# A nanobody against an *Oenococcus oeni* decarboxylase

The starting design is a 121-residue nanobody that lies with CDR2 along a strand and a helix of its target, an orotidine 5'-phosphate decarboxylase (HUMPS family) protein from *Oenococcus oeni*. All structures and binding outcomes here are computer predictions, not measurements.

Target sequence, possibly a single domain: MKLQAAIDRRSLQETIELAKKLDPIIDIVEIGTSAIKDFGFAALKNLKSEFHHAEILFDIKTNDEGDYEFKSGYKAGADILTVMGAMDLSTLKKTYQVSQDFHRDMFIDLMAMK

Starting nanobody: EVQLVESGGGLVQPGGSLRLSCAASGSISGIETMAWYRQAPGKGRELVAGIILGDVKAYADSVKGRFTISRDNAKNTLYLQMNSLRPEDTAVYYCAFTTELGLSPDSYDYWGQGTLVTVSS

A model of the two together, with the target as the first chain:
């Protein structure tokens, strides 16, 4: 059983400080989609080096041209990236290949579910 | 002294929904973590969801995407919205409060008596 907590819609300083506090007590620290859009990967790229226990998930919700987005996210320190489940098979194959090349993980987001 | 009272449990079909409530009475000064635990027959208590560090919500992977923890602005009532219920969610659900930043059941100062949730066709 893994525990996951998400940080979103906060200042950059608050996001970094909360992520560091969560690291020793949560298994997956998620940086939410709005936080990714607000700050960009450049602002978040050093966060992984301050982690000692948790995995970092960037909830980027990739839906096309995913090889660039996944490469950028993993280079910025993500352990896990998200991809939209409604996309076509070629995008799934590209993002999966990038995850394997980096030896990192991906989650499929089923956002359209009711 | 703090007393916690759960409500909202019951019998529901698979795929159904329930909303659990935990009303706190007494002084909750210094409470840092509020959580829902569950205990199925023959098993230990397991964390379902918690509110930590003031307002950060954490979920076990078995319930993420289906359950939502929340509290009202008075912060004396904790909720668990349970959607897409499955037979394996059948358990007694407990709310628990602590003054510590803890996610182990041993670290919690206050426990409710529990409310039974049964998911069965």
């Amino acid at each position: 059983m893994k525990l996951q907590a998400a940080i979103d819609r906060r200042s950059l300083q608050e996001t970094i400080e909360l992520a560091k506090k969560l690291d020793p007590i949560i298994d997956i620290v998620e940086i939410g989609t709005s936080a990714i859009k607000d700050f960009g990967f450049a602002a978040l790229k050093n966060l992984k080096s301050e982690f000692h226990h948790a995995e970092i998930l960037f909830d980027i919700k990739t839906n096309d041209e995913g090889d660039y987005e996944f490469k950028s996210g993993y280079k910025a320190g993500a352990d896990i990236l998200t991809v939209m489940g409604a996309m076509d098979l070629s995008t799934l194959k590209k993002t999966y290949q990038v995850s394997q090349d980096f030896h990192r993980d991906m989650f499929i987001d089923l956002m359209a579910m009711k | 002294e703090v007393q916690l009272v759960e409500s909202g449990g019951g019998l529901v079909q698979p795929g159904g929904s329930l909303r659990l409530s935990c009303a706190a009475s007494g002084s909750i000064s210094g409470i840092e973590t509020m959580a829902w635990y569950r205990q199925a027959p023959g098993k230990g208590r397991e964390l379902v969801a918690g509110i930590i560090l003031g307002d950060v919500k954490a979920y076990a992977d078995s319930v993420k995407g289906r359950f939502t923890i929340s509290r009202d602005n008075a912060k004396n009532t904790l909720y668990l919205q349970m959607n897409s219920l499955r037979p394996e969610d059948t358990a007694v659900y407990y709310c628990a409060f602590t003054t510590e930043l803890g996610l182990s059941p041993d670290s919690y100062d206050y426990w409710g008596q529990g409310t039974l949730v049964t998911v069965s066709s």

Numbering runs sequentially along each chain, not by an antibody scheme. Nanobody Tyr59 and Asp61 form backbone hydrogen bonds with target Gln4 and Lys2, while Ile52, Leu53 and Val56 cover a hydrophobic patch around target Leu22. Nanobody Asp55 and Lys64 form salt bridges with target Arg10 and Glu30, and CDR3 reaches target Ile25.

Every swap is in the nanobody. Each mutant is built on and compared with the running best, initially the starting design.

## CDR2 and the hydrophobic patch

Leu53 rests against target Leu18, Lys21 and Leu22, and Tyr59 bonds through its backbone to target Gln4. Should L53I and Y59Q go into affinity maturation? No; predicted binding weakens. Both new residues keep the old contacts, which leaves the decline unexplained.

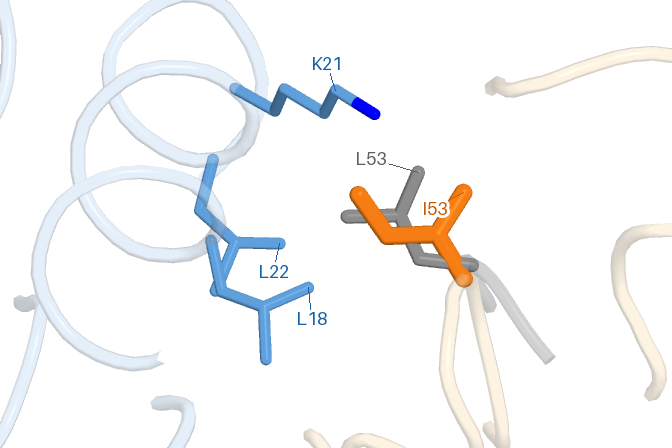
L53I beside target Leu18, Lys21 and Leu22, with the old side chain gray, the new one orange and target residues blue. Dashes in these pictures mark polar contacts in a single prediction; the text counts only contacts that most of the models share.

Asp55 pairs with target Arg10, and Val56 touches target Leu18 and Leu22. Would D55Q with V56T compromise the nanobody's hold? Yes, the predicted hold loosens. The mutant has no reliable modelled placement. Losing the charge could matter, as could putting a hydroxyl against the leucines.

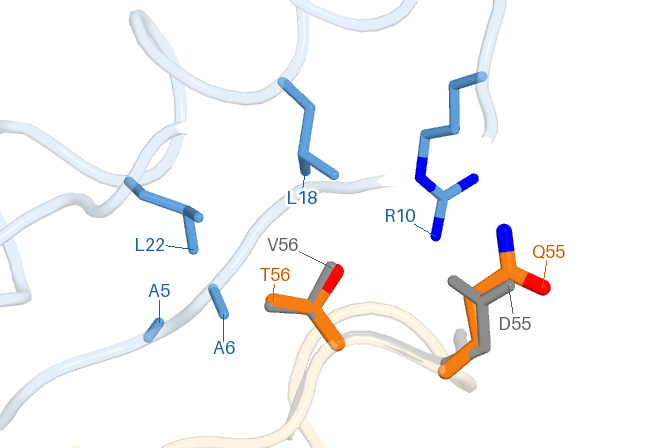
V56T and D55Q with target Ala5, Ala6, Arg10, Leu18 and Leu22.

Ile52 contacts target Leu22 and Ile26, while Leu103 meets target Ile25. If we introduce I52T and L103V, should we expect improvement? No, expect a steep decline, with the binding arrangement uncertain. Both swaps shrink hydrophobic side chains, plausibly leaving the patch poorly covered.

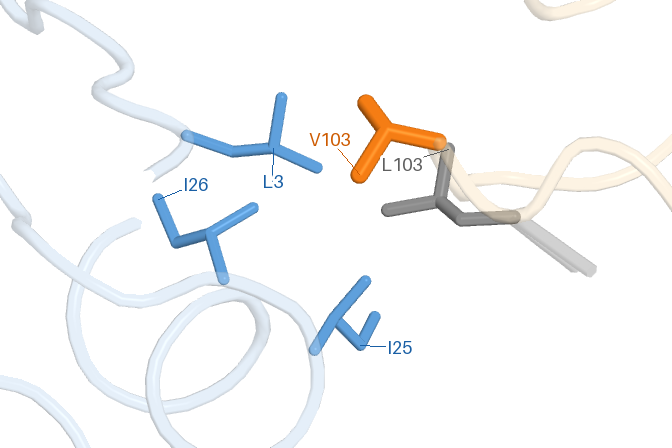
L103V with target Leu3, Ile25 and Ile26.

Ala58 sits against target Ala5, and Asp55 forms the bridge to target Arg10. Do D55G and A58Q belong in the next round? No; they sharply undermine predicted binding. The model finds no convincing fit. Glutamine may crowd a spot suited to alanine, though the bridging charge disappears too.

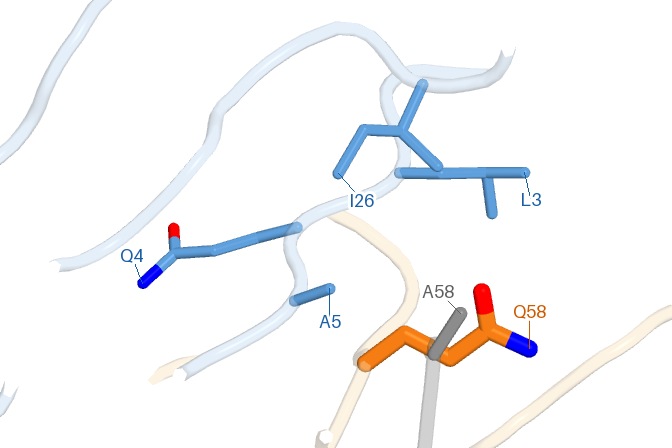
A58Q with target Leu3, Gln4, Ala5 and Ile26.

## CDR2 between strand and helix

Val56 leans on the target's helix leucines, and Tyr59 pairs with its strand at Gln4. Are V56F and Y59T likely to compromise the hold? Yes, severely, according to the prediction. No dependable complex emerges. A phenyl ring may be too bulky between strand and helix, but the threonine could also contribute.

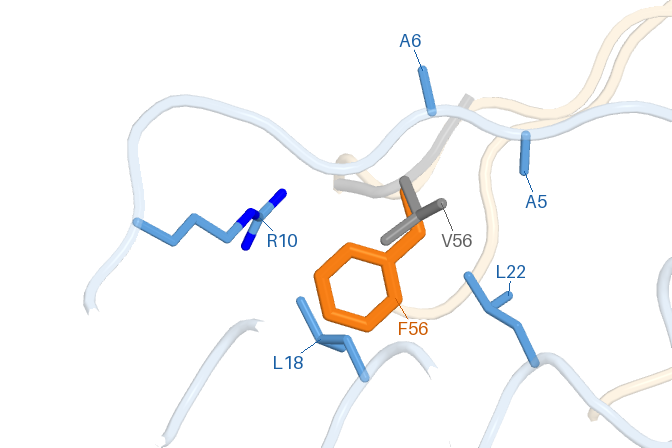
V56F laid onto the earlier design's pose, with target Ala5, Ala6, Arg10, Leu18 and Leu22.

Should we expect improvement if those same contacts are entrusted to V56S and Y59N? No, expect a large decline, with no trustworthy placement. Serine is small and polar, so it probably covers the target's leucines poorly. The asparagine's share is unknown.

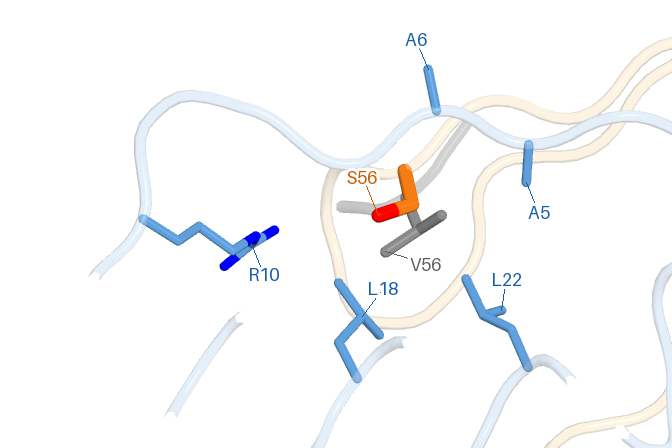
V56S with target Ala5, Ala6, Arg10, Leu18 and Leu22.

Leu53 lies on the target's helix, and nearby Asp55 pairs with target Arg10. Should L53H and D55N be taken forward? No; computed binding falls steeply, and the docking is uncertain. Histidine brings polarity to a hydrophobic surface while asparagine removes a charge, and either could be costly.

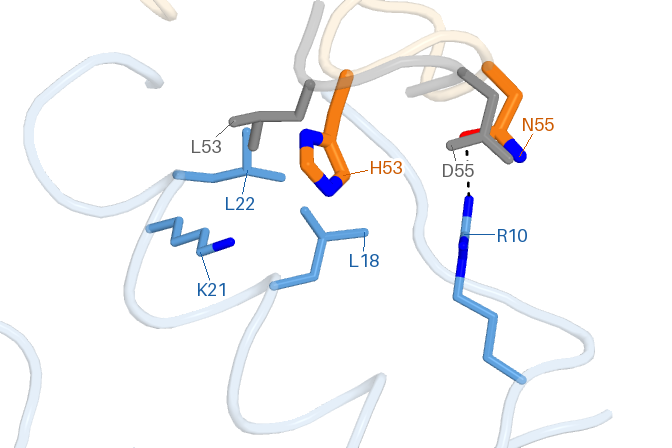
L53H and D55N with target Arg10, Leu18, Lys21 and Leu22.

Would V56M, at the contact with target Leu18 and Leu22, and Y59T, at the bond to target Gln4, compromise the hold? Yes, the predicted loss is large, and the model cannot settle on a fit. Methionine is hydrophobic but longer than valine, so shape may matter. However, Y59T also accompanied V56F and could underlie both declines.

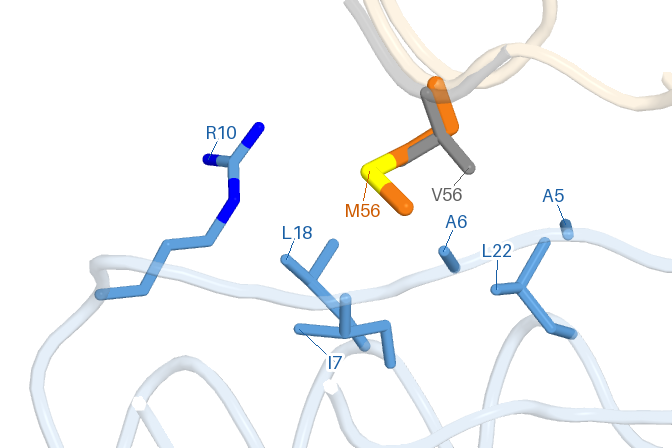
V56M with target Ala5, Ala6, Ile7, Arg10, Leu18 and Leu22.

## The strand pairing and its flanks

Tyr59 bonds to the backbone of target Gln4, and Leu103 touches target Ile25. Should Y59L with L103K improve the binder? No, expect no meaningful change. Leu59 keeps the backbone bond, while Lys103 contacts target Leu3 and forms a salt bridge with target Asp27. These gains may be offset, since Ile52 leaves target Leu22 and Lys64 loses its bridge to target Glu30. The starting design remains the running best.

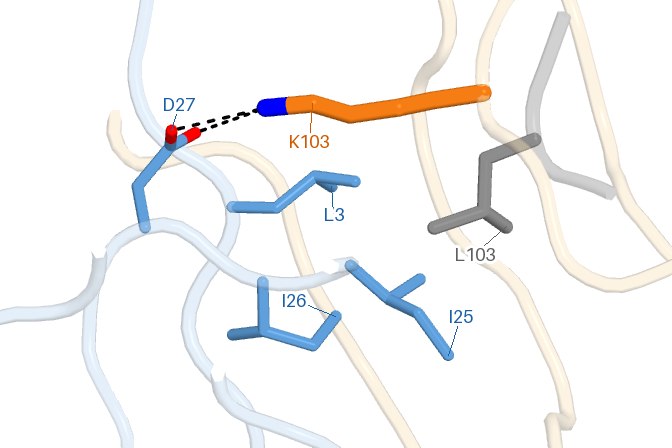
L103K with target Leu3, Ile25, Ile26 and Asp27.

Ile52 touches target Leu22 and Ile26, whereas Lys57 only grazes target Gln4, Ala5 and Ala6. Should I52L and K57P go into affinity maturation? Yes; they boost predicted binding, and this mutant becomes the running best. Pro57 gains a backbone hydrogen bond with target Ala6, and Leu52 keeps only the Leu22 contact. Proline has no backbone NH to donate, but its ring may hold its carbonyl ready to accept a bond. The pair wins despite Val56 leaving target Leu22 and Lys64 losing its salt bridge, though neither swap can be credited alone.

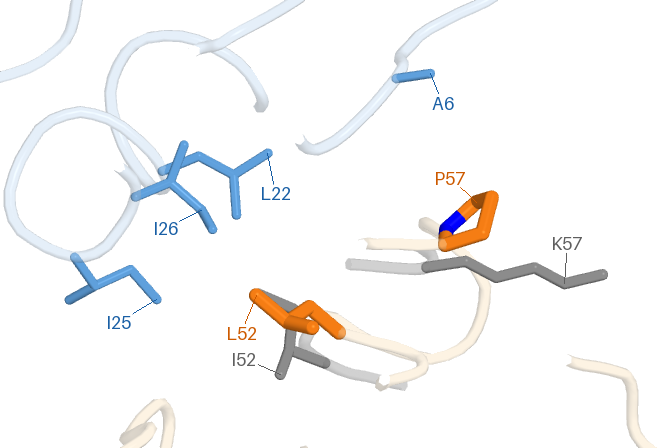
I52L and K57P with target Ala6, Leu22, Ile25 and Ile26.

Leu53 still meets target Leu18, Lys21 and Leu22, and Tyr59 still bonds to target Gln4. Would L53I with Y59R compromise the hold? Unlikely; the predicted hold tightens, and both swaps join the running best. Arg59 keeps the backbone bond and also lies against Gln4, while Ile53 gives up Leu18. Val56 reaches target Ile7 and regains Leu22, and the Gly54 backbone bonds to target Arg10. Asp55 loses its salt bridge, and Lys64 leaves Gln4. Since L53I also appeared in a weaker mutant, its value may depend on its neighbours, or arginine may supply the gain.

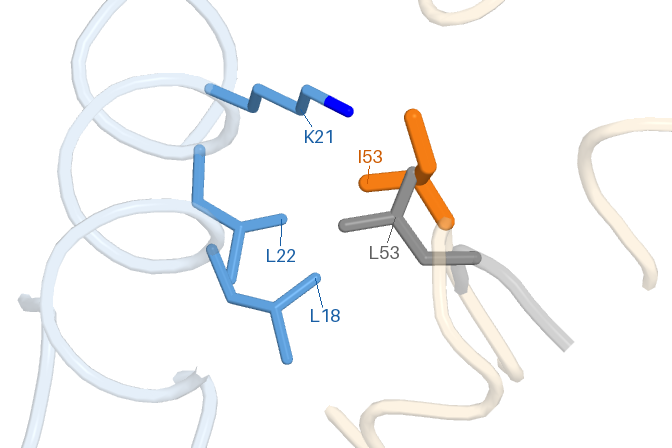
L53I with target Leu18, Lys21 and Leu22.

Thr33 in CDR1 has no steady target contact, and Asp55 now only brushes target Arg10. If we introduce T33I and D55G, should we expect improvement? No, expect about the same binding, so neither is kept. Ile33 makes no lasting contact, and Gly55 just skims Arg10. Val56 gains target Ala6 and Arg59 adds a hydrogen bond to target Gln4, but Ile53 leaves target Leu22. With its bridge already gone, the aspartate appears dispensable.

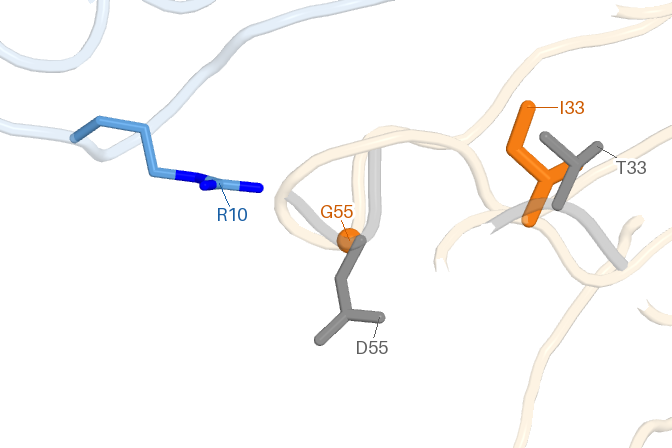
D55G and T33I with target Arg10.

Leu52 touches target Leu22, and Val56 nestles among target Ala5, Ile7, Leu18 and Leu22. Do L52I and V56L merit a place in the next round? No; predicted binding drops sharply, and no credible fit remains. Isoleucine at 52 gave a defined complex at the start, so suspicion falls on the larger leucine at 56, although the surroundings have since changed.

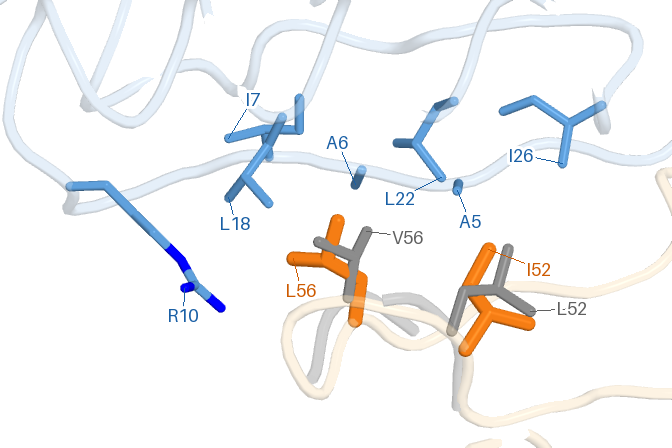
V56L and L52I with target Ala5, Ala6, Ile7, Arg10, Leu18, Leu22 and Ile26.

## The loops around target Ile25

Neither Thr33 nor CDR3's Tyr108 touches the target steadily. Would T33I with Y108F compromise the hold? Unlikely; the modelled hold tightens, making this mutant the running best. Ile33 only grazes target Ile25 and Phe108 has no steady contact, so the contacts do not explain the gain. An indirect effect on loop shape is possible.

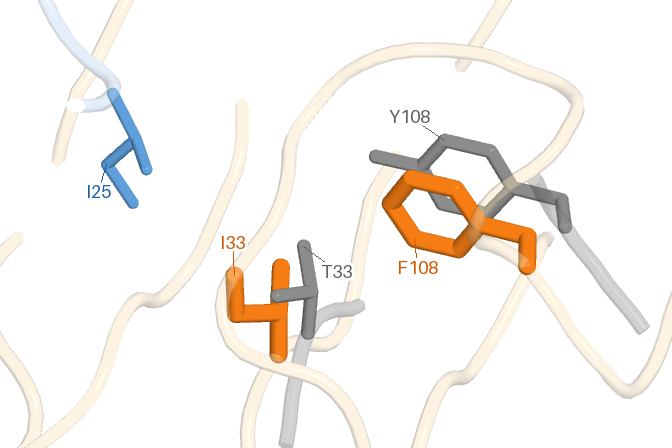
T33I and Y108F with target Ile25.

Asp55 lightly touches target Arg10, as Leu101 does target Ile25. Should we expect D55G and L101V to improve the binder? No, expect no meaningful change, and the running best stands. Gly55 stays marginal, while Val101 settles more firmly against Ile25, apparently too small a gain to matter.

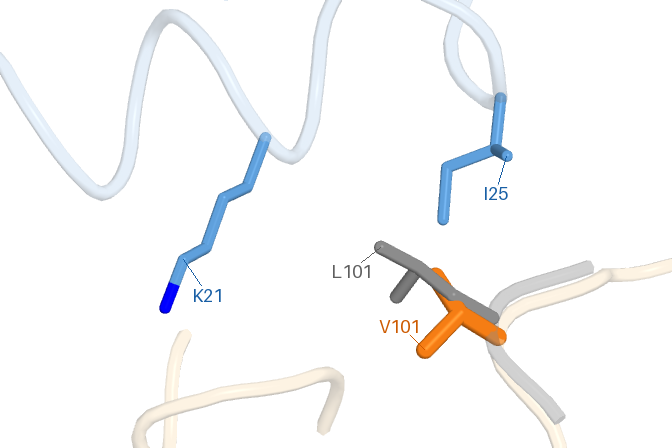
L101V with target Lys21 and Ile25.

Leu101 and Gly102 both skim target Ile25. Should L101V and G102S go into affinity maturation? They are optional; predicted binding is essentially unaffected, and they are not carried forward. Both new residues touch Ile25 just as lightly, suggesting a tolerant edge of the interface.

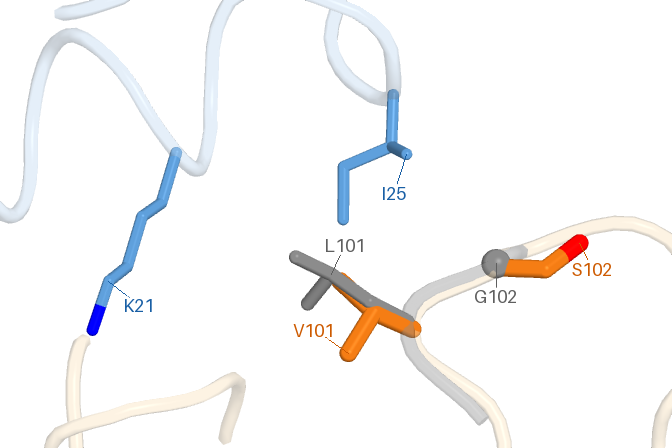
L101V and G102S with target Lys21 and Ile25.

Leu52 rests on target Leu22, and Pro57 bonds to the backbone of target Ala6. Would L52F with P57E compromise the hold? Yes, the predicted hold is far weaker. Phe52 spreads across target Leu22, Ile25 and Ile26, and Ala58 gains target Leu3. But Glu57 loses the backbone bond, Val56 leaves target Ala5, and Arg59 no longer lies against target Gln4. Extra hydrophobic contact seems not to repay a loosened strand pairing, whichever swap disturbs it.

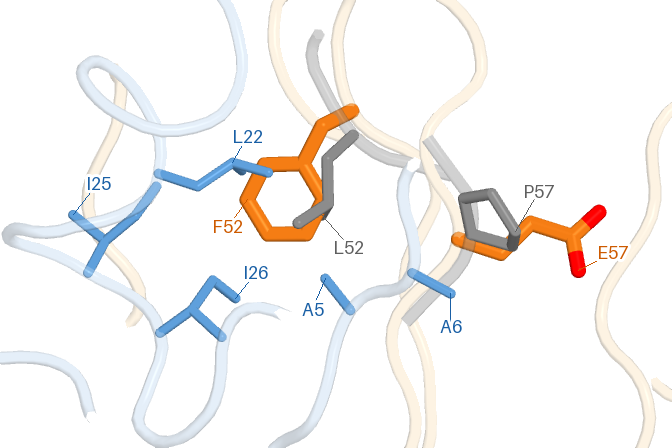
L52F and P57E with target Ala5, Ala6, Leu22, Ile25 and Ile26.

## What the target wants

The overall best carries T33I, I52L, L53I, K57P, Y59R and Y108F. Its predicted binding is far better than the starting design's, and its interface is modelled with confidence.

Final nanobody: EVQLVESGGGLVQPGGSLRLSCAASGSISGIEIMAWYRQAPGKGRELVAGILIGDVPARADSVKGRFTISRDNAKNTLYLQMNSLRPEDTAVYYCAFTTELGLSPDSFDYWGQGTLVTVSS

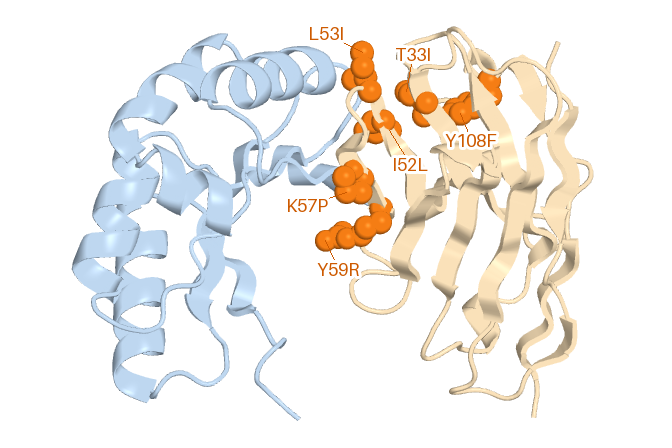
The whole final complex, with the target pale blue, the nanobody pale orange and side chains that differ from the start as orange spheres.

The predictions favor a nanobody that runs alongside the target's first strand, with Pro57, Arg59 and Asp61 bonding backbone to backbone with target Ala6, Gln4 and Lys2. Arginine at 59 adds side-chain contact with Gln4, and a small alanine at 58 fits against target Ala5. Framework residues Glu46, Leu47 and Ala60 cover target Met1 and Leu3.

They also favor moderately sized aliphatic side chains on the hydrophobic patch: Val56 between the target's strand and helix, Leu52 on target Leu22 and Leu103 on target Ile25. The starting salt bridges appear unnecessary once the loop resettles with the Gly54 backbone bonded to target Arg10, and positions 55, 101 and 102 then tolerate the small substitutions tried.

The predictions argue against replacing Val56, since every mutant that does so declines, whether the newcomer is polar or larger. They also discourage polar residues at 52 and 53, a long side chain at 58, and giving up the backbone bond at 57. Because all swaps come in pairs, these preferences remain inferences.